A tryptophan on one of the target's helices, with a valine and a tyrosine further along, marks the site that this minibinder is modelled to cover. The target is a cyanovirin-N domain-containing protein from Claviceps, possibly just one domain of it, and the binder has 94 residues. All structures and changes in binding described here come from a computer model, and none has been measured at the bench.

Target sequence: MHALSLLALLLPFVAADKHRQCDCMSWTQKSGWIHNPDLTHWVCHVYYKEVHYQSRFDKDTGRCVVDGDWKIKGQDWEDACVREGQAGYLLLDDQGNHADLKSYKVDAATGDCKY

Starting binder: SKEELKKELEELYNEVKKEAKKALKTGDFKAYFKWLKEKAKKASKKVKKLLEAYIKILEKAAKEAKSPADYKYLVKREYLRFLVKILQEIQKLN

Modelled complex:
């Protein structure tokens, strides 16, 4: 509840519609709210790369980055973090193949985007 | 036998990885779907069940996809999940 209230206070910040960099934040009872580079990698590689060819995951920053004229819609990014995080995601290696034999889930997620 | 099933699953893993990547690269998902159905017809009972479940997921994805790009995303998501599922089944045989 407290984290969701903090997220609501950030809505004007997310209301900037177009961004060049985004990551997913996620919540579980064990972790609390954290930046989740593994979920970000999954959303970036599996969802965004297939619908927008200019996105790439930057493992040094843990963010999905777009290099061309296209920009990430913040709400679409947040919706993807929620959808993929709650449905289950895989850890990916540098080539976009699964990195282990596990599926991971989070209880909540949000987007965190920067221009 | 257990060894025959393990070998069948290992071959399936490699074949699915190859055929899914080809489908994603070419956009020929109809060929991929036909290949999956033919593979399921010839598969052992256990492997057939895995393939039929996967095929049902892909059939649902085809109906729900909002665009060709959306369908490509759904296929990519599900093939990666299926590869992990196959490896999990192999692990159960060890």
């Amino acid at each position: 509840m407290h984290a969701l209230s903090l997220l609501a206070l950030l809505l004007p910040f997310v209301a900037a519609d177009k961004h060049r960099q985004c990551d997913c934040m996620s919540w579980t009872q064990k972790s609390g709210w954290i930046h989740n580079p593994d979920l970000t990698h999954w959303v970036c590689h599996v969802y965004y790369k297939e619908v927008h060819y200019q996105s790439r995951f930057d493992k040094d920053t843990g963010r999905c980055v777009v290099d061309g004229d296209w920009k990430i819609k913040g709400q679409d990014w947040e919706d993807a973090c929620v959808r993929e995080g709650q449905a289950g995601y895989l850890l990916l290696d540098d080539q976009g193949n699964h990195a282990d034999l596990k599926s991971y889930k989070v209880d909540a997620a949000t987007g965190d985007c920067k221009y | 036998s257990k060894e025959e099933l393990k070998k069948e699953l290992e071959e399936l893993y490699n074949e699915v990885k190859k055929e899914a990547k080809k489908a994603l690269k070419t956009g020929d998902f109809k060929a991929y779907f036909k290949w999956l159905k033919e593979k399921a017809k010839k598969a052992s009972k256990k492997v057939k069940k895995l393939l039929e479940a996967y095929i049902k997921i892909l059939e649902k994805a085809a109906k729900e996809a909002k665009s060709p790009a959306d369908y490509k995303y759904l296929v990519k998501r599900e093939y990666l999940r299926f590869l992990v599922k196959i490896l999990q089944e192999i692990q159960k045989l060890n």

That tryptophan is target W42, and the binder's helix 4 runs across it. At one end, binder A69, K72, Y73 and K76 meet target H45, V46, Y47, E50, V51, R83 and E84. In the middle, binder R77 and L80 lie against W42. At the other end, binder L83, V84, L87 and Q88 meet the target loop residues L90, H98 and L101. From helix 1, binder Y13 and K21 hydrogen-bond to target H98 and N97, respectively.

Edits are always to the binder. Each mutant is made from, and compared with, the best design so far, called the template.

Benchmarked against the starting template, Y73W+R77H+V84L ranks far lower for predicted binding. Binder Y73 rests on target V46 and Y47 and hydrogen-bonds to target R83 and E84, binder R77 forms a salt bridge with that glutamate, and binder V84 fits against target L90, H98 and L101. Tryptophan lacks the hydroxyl, histidine is shorter and mostly uncharged, and leucine needs more room. The model cannot place the mutant reliably, and any of the edits could be responsible.

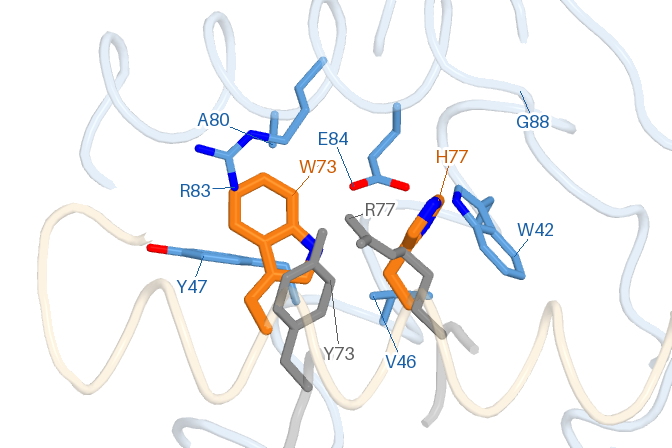
Y73W and R77H near target W42, V46, Y47, R83 and E84, with old side chains in gray, new ones in orange and target residues in blue. These views use one predicted model apiece and draw its polar contacts as dashes; the text goes by what most predictions agree on, which may be fewer bonds.

All told, R81F is predicted to bind the target more strongly. On helix 4, the arginine offers a hydrogen bond to the backbone of target G88, whereas phenylalanine settles against target W42, Y89 and L90. A flat, nonpolar ring probably suits this aromatic and aliphatic patch better than a charged group does. Binder R77 takes over the bond to G88, while binder A69 loses contact with target V51. This mutant becomes the template.

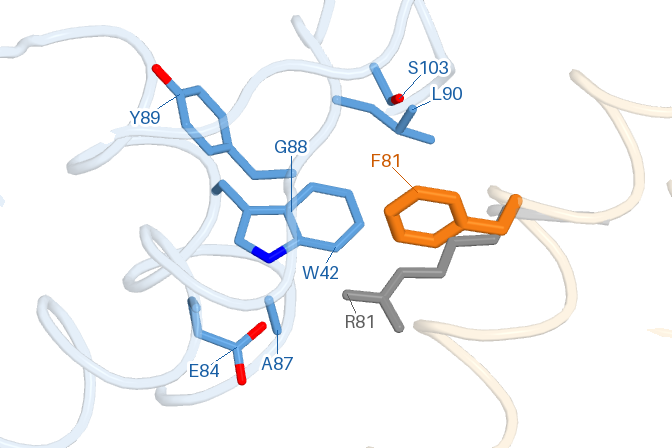
R81F with target W42, G88, Y89 and L90.

From what the model says, K72E+L83V+Q91R likely diminishes binding sharply, and no dependable pose emerges. Binder K72 pairs with target E50, so glutamate would replace attraction with repulsion. Further along helix 4, L83V shortens a side chain lying on target H98, and Q91R adds charge where the binder just grazes target L101. The charge reversal is a plausible cause, but it is not isolated.

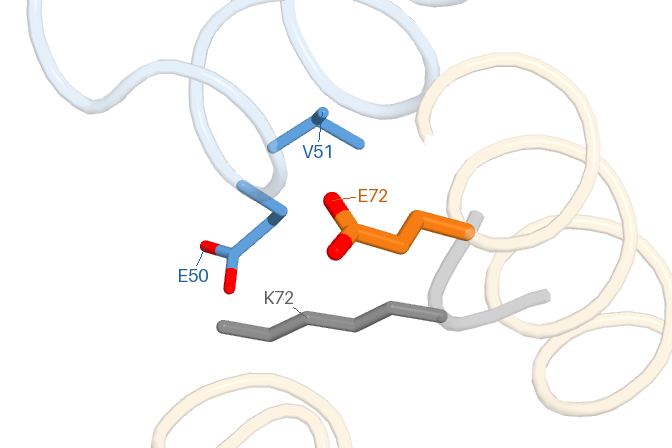
K72E with target E50 and V51.

Y79P+L80P+Q91W ranks far below the template for predicted binding. Binder L80 sits on target W42, while binder Y79 and Q91 only brush target N97 and L101. Proline has no backbone NH to donate to a helix, so consecutive prolines probably distort helix 4 at the center of the interface. With no trustworthy pose, the tryptophan's part cannot be read.

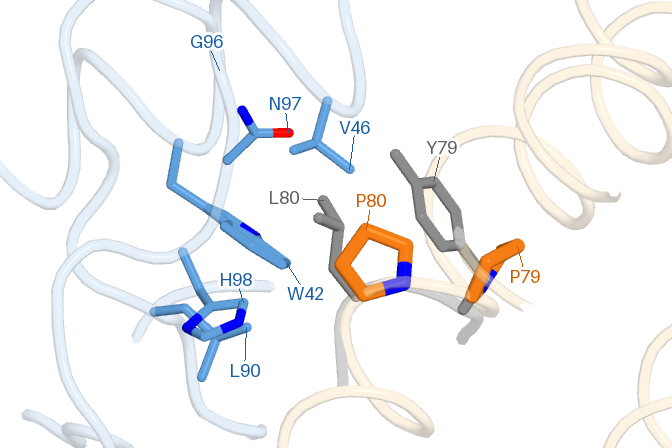
Y79P and L80P laid onto the template's pose, near target W42, V46, N97 and H98.

L80P alone is expected to bind much more weakly, and the model again fails to settle on a complex. This single edit is therefore enough to upset the prediction. It removes the leucine lying on target W42 and may also kink the helix, and the result cannot separate those effects.

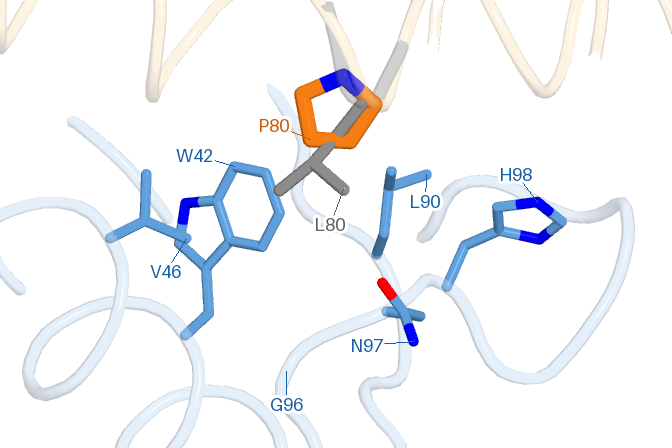
L80P laid onto the template's pose, near target W42, V46 and L90.

By the model's account, L80I+L83M likely weakens binding greatly. Both edits stay hydrophobic, yet the pose becomes uncertain. Isoleucine branches closer to the backbone than leucine and may sit poorly on target W42, while methionine offers target H98 a longer, more flexible chain. Shape seems to matter on this face, though either edit could be the cause.

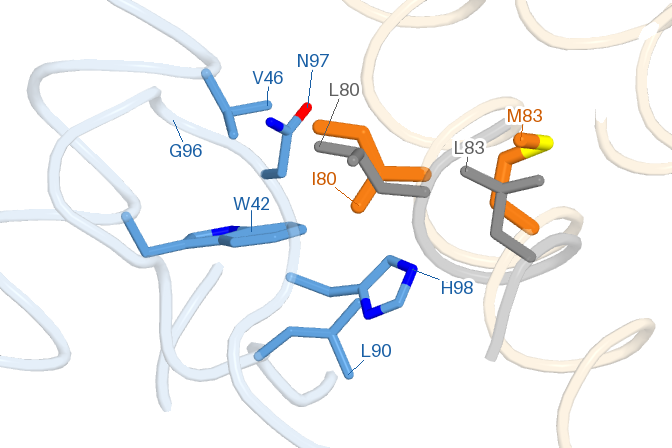
L80I and L83M near target W42, V46, L90 and H98.

Set against the template, K17V+K21Q+F81L ranks lower for predicted binding. Binder L81 keeps target L90 but no longer reaches target W42 or Y89, and binder R77 trades its bond to target G88 for contact with target V46. On helix 1, V17 gives up a marginal contact with target N97, and Q21 only skims that residue. The lost ring is the likeliest explanation, although the helix 1 edits may contribute.

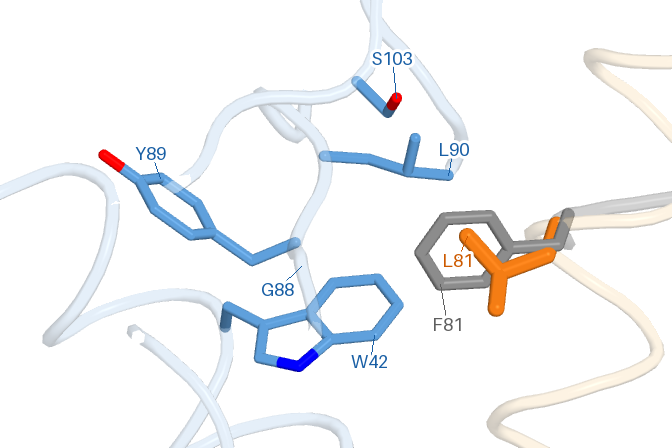
F81L with target W42, Y89 and L90.

On balance, Y73L is predicted to bind far more weakly, with no reliable placement on the target. The binder's tyrosine lays its ring against target V46, Y47 and E84 and also hydrogen-bonds to that glutamate. Leucine is shorter and has no polar tip. Since this is the only edit, the position appears to need the ring, the hydroxyl or both.

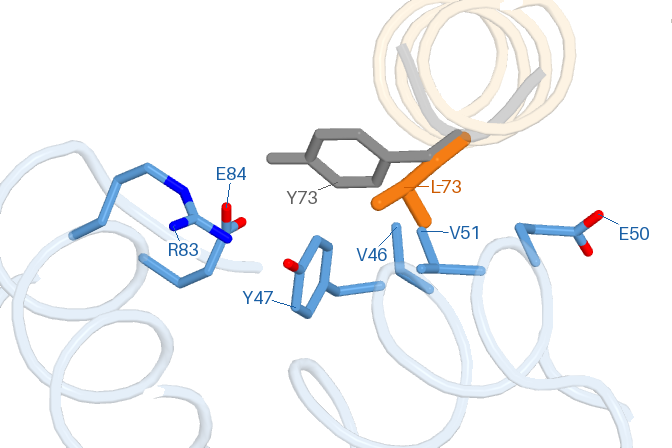
Y73L laid onto the template's pose, near target V46, Y47, R83 and E84.

According to the model, K60E+I90V likely enhances binding. Neither binder position 60, on helix 3, nor position 90, on helix 4, holds a lasting contact with the target before or after, so the contacts do not explain the gain. An effect on the binder's own charge or packing is possible. Both edits pass into the template.

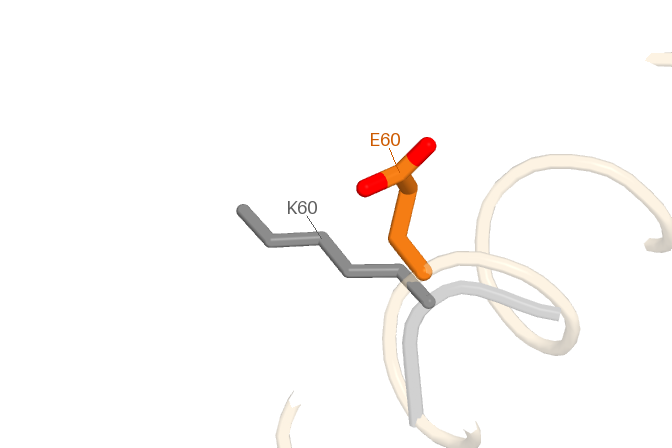
K60E, with no target residue close enough to be drawn.

Benchmarked against this new template, K17N+F81L ranks lower for predicted binding. Leucine again touches target L90 while missing W42 and Y89, and binder R77 again loses its bond to target G88. Binder N17 drops the lysine's faint contact with target N97. Seeing the same losses with a different companion edit strengthens the inference that position 81 benefits from an aromatic ring.

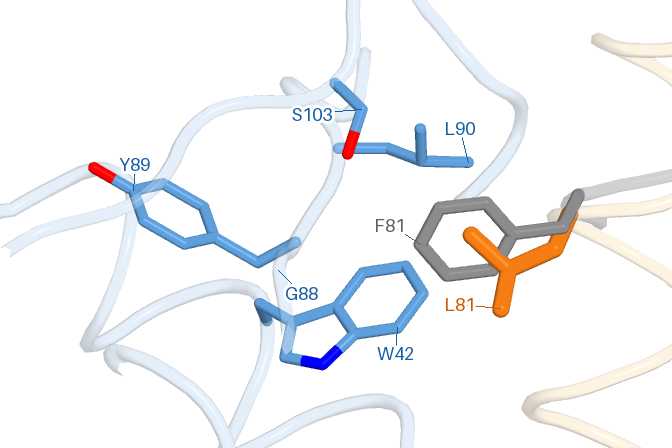
F81L beside target W42, G88, Y89 and L90.

All told, Y13Q+K21Y is predicted to bind much more weakly. Binder Y13 both leans on target H98 and hydrogen-bonds to it, whereas glutamine hardly reaches it. Binder Y21 loses the lysine's light contact with target N97, and binder K76 comes away from target V46. Position 13 gives up the most, which suggests that its tyrosine helps hold helix 1 against the target loop, though it is not tested alone.

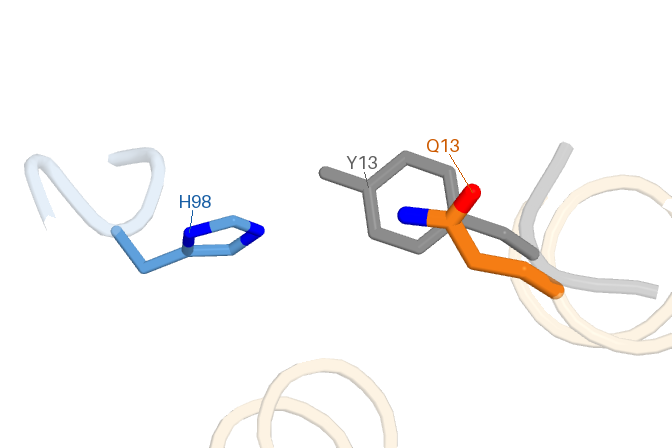
Y13Q with target H98.

From what the model says, K76E+L80F likely diminishes binding severely, leaving the pose unresolved. Binder K76 hydrogen-bonds to the backbone of target H45, lies along target V46 and forms a salt bridge with target E50. Glutamate cannot donate that bond and would repel E50. Phenylalanine at binder position 80 may also be too bulky beside target W42. Either change could account for the loss.

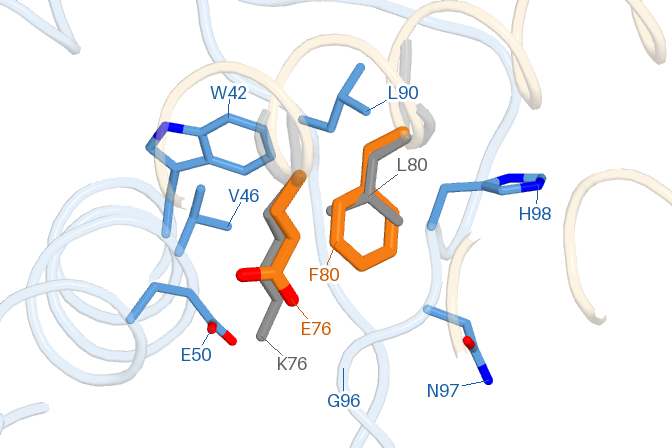
K76E and L80F laid onto the template's pose, near target W42, V46 and E50.

Compared with the template, D70E+F81R ranks lower for predicted binding. The restored arginine reclaims the backbone of target G88 from binder R77 but gives up the ring's contacts with target W42, Y89 and L90. Binder position 70 stays clear of the target with either acid. This reverses the earlier R81F edit and fits the view that covering the nonpolar patch is what helps.

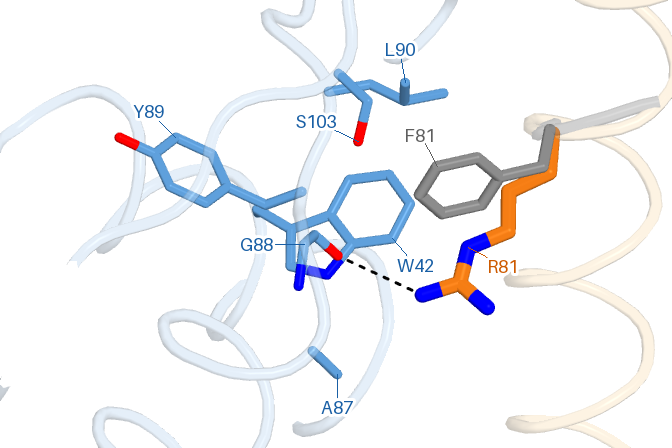
F81R with target W42, G88, Y89 and L90.

Overall, K21Q+K49E+E78D is expected to bind about as well as the template, which is retained. Binder position 21 grazes target N97 either way, and positions 49 and 78 have no stable target contact. Binder R77 loses both its salt bridge with target E84 and its bond to target G88 at no evident cost. Those bonds may thus be dispensable, which points further to the ring itself in the position 81 results.

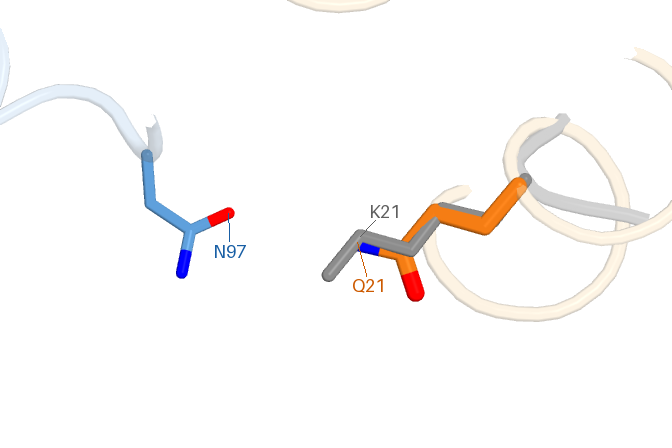
K21Q with target N97.

In the model, K17V+Y73L+L83A likely reduces binding by a large margin. This time the leucine at binder position 73 can be placed: it touches target Y47 and V51 but loses target V46 and E84, including the hydrogen bond. Binder A83, like the leucine it replaces, only skims target H98, V17 leaves target N97, and R77 loses its bond to target G88. Given its earlier result alone, Y73L is probably the main cause.

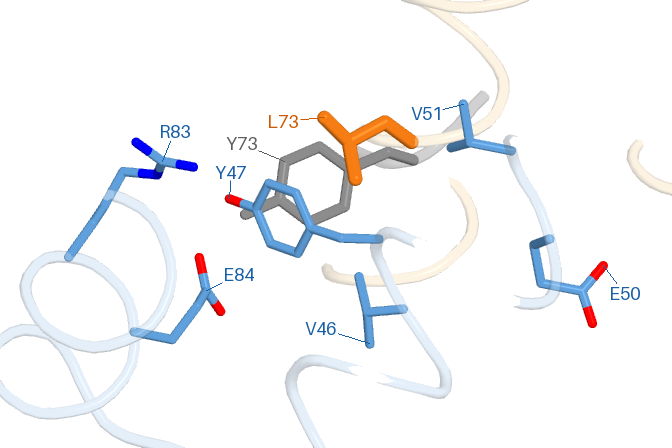
Y73L with target V46, Y47, V51 and E84.

K49E ranks about level with the template for predicted binding and is not adopted. This helix 3 position stays away from the target with either charge. Binder K72 ceases to rest on target E50, apparently without consequence. Making helix 3 more acidic is evidently not enough in itself to improve the prediction.

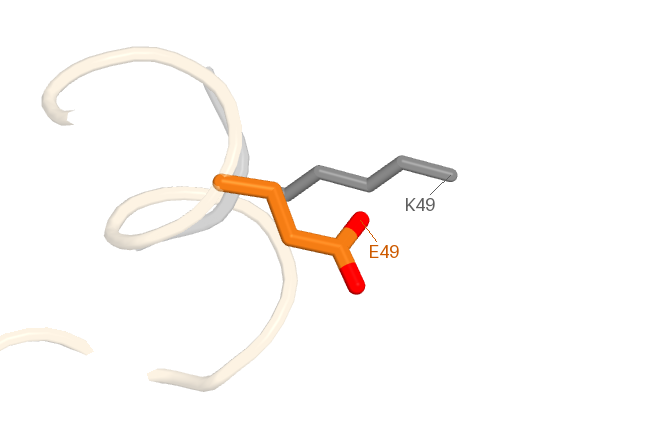
K49E, with no target residue near enough to be shown.

Taken together, E10L+N14E+Y54H is predicted to bind the target more strongly. Binder positions 10 and 14 are on helix 1 and position 54 is on helix 3, and none makes a persistent target contact with its old or new side chain. The interface offers no explanation, and no single edit can be credited. All three join the template.

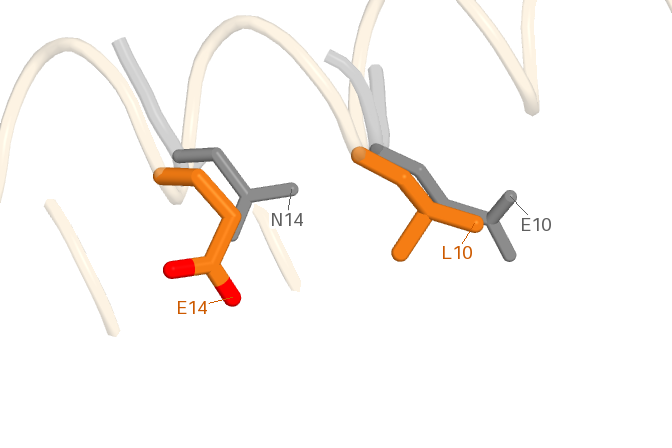
E10L and N14E, with no target residue close enough to be drawn.

From what the model says, L80V+L83T+Q88F likely diminishes binding greatly, and the complex cannot be modelled with confidence. The binder leucines on target W42 and H98 become smaller, beta-branched residues that are less suited to a helix. Phenylalanine also cannot reproduce the hydrogen bond from the side chain of binder Q88 to the backbone of target L101. The loss may be shared among the edits.

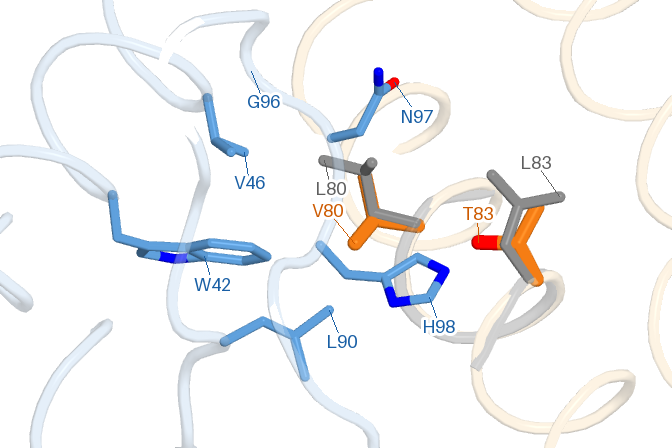
L80V and L83T laid onto the template's pose, near target W42, V46, L90 and H98.

Benchmarked against the template, K76Y+V84L ranks far lower for predicted binding. Binder Y76 keeps target H45 and V46 and adds E50, but its hydrogen bond to H45 is no longer to the backbone. Binder L84 meets the same target L90, H98 and L101 as valine does. Meanwhile, binder Y13 and K21 lose their hydrogen bonds to target H98 and N97. The larger side chains may be nudging helix 1 away from the target loop, although neither edit is isolated.

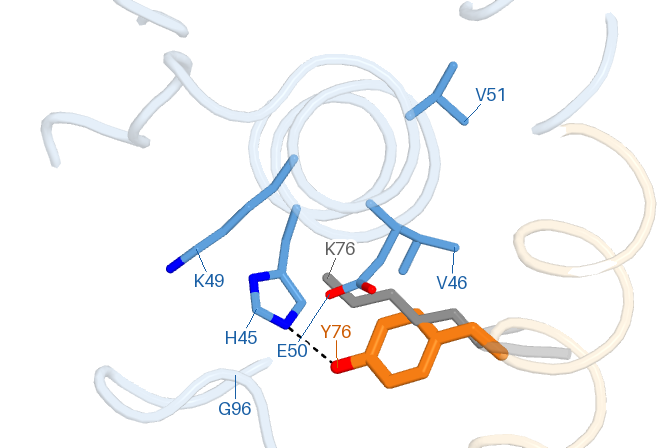
K76Y with target H45, V46 and E50.

The best design overall carries R81F, K60E+I90V and E10L+N14E+Y54H. It ranks far above the starting binder for predicted binding, and its modelled interface is confident. Of these edits, only R81F directly changes a contact with the target.

Final binder: SKEELKKELLELYEEVKKEAKKALKTGDFKAYFKWLKEKAKKASKKVKKLLEAHIKILEEAAKEAKSPADYKYLVKREYLFFLVKILQEVQKLN

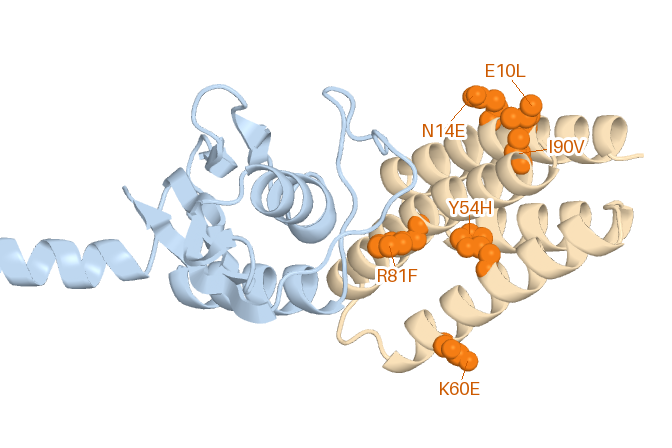
The final complex, with the target in pale blue, the binder in pale orange and the side chains that differ from the start as orange spheres.

The predictions favor an unbroken helix 4 with a closely fitted nonpolar center. Binder position 81 does best with phenylalanine spanning target W42, Y89 and L90, ahead of leucine or arginine. Position 80 is best left as leucine on target W42: every mutant that replaces it loses its pose, although only proline is tested alone. Position 73 favors tyrosine, which covers target V46 and Y47 while hydrogen-bonding to target E84.

The evidence around this core comes from combined edits and is less certain. It favors binder Y13 on target H98, K76 at the backbone of target H45, and K72 rather than an acid near target E50. Binder R77 stays on target W42, while L83, V84, L87 and Q88 line the target loop around H98 and L101. The changes to avoid are prolines in helix 4, loss of the aromatic rings at binder positions 13, 73 and 81, acids facing target E50 and, more tentatively, extra bulk at binder positions 76, 80 and 84. Edits away from the interface can also improve predicted binding, but the contacts give no rule for choosing them.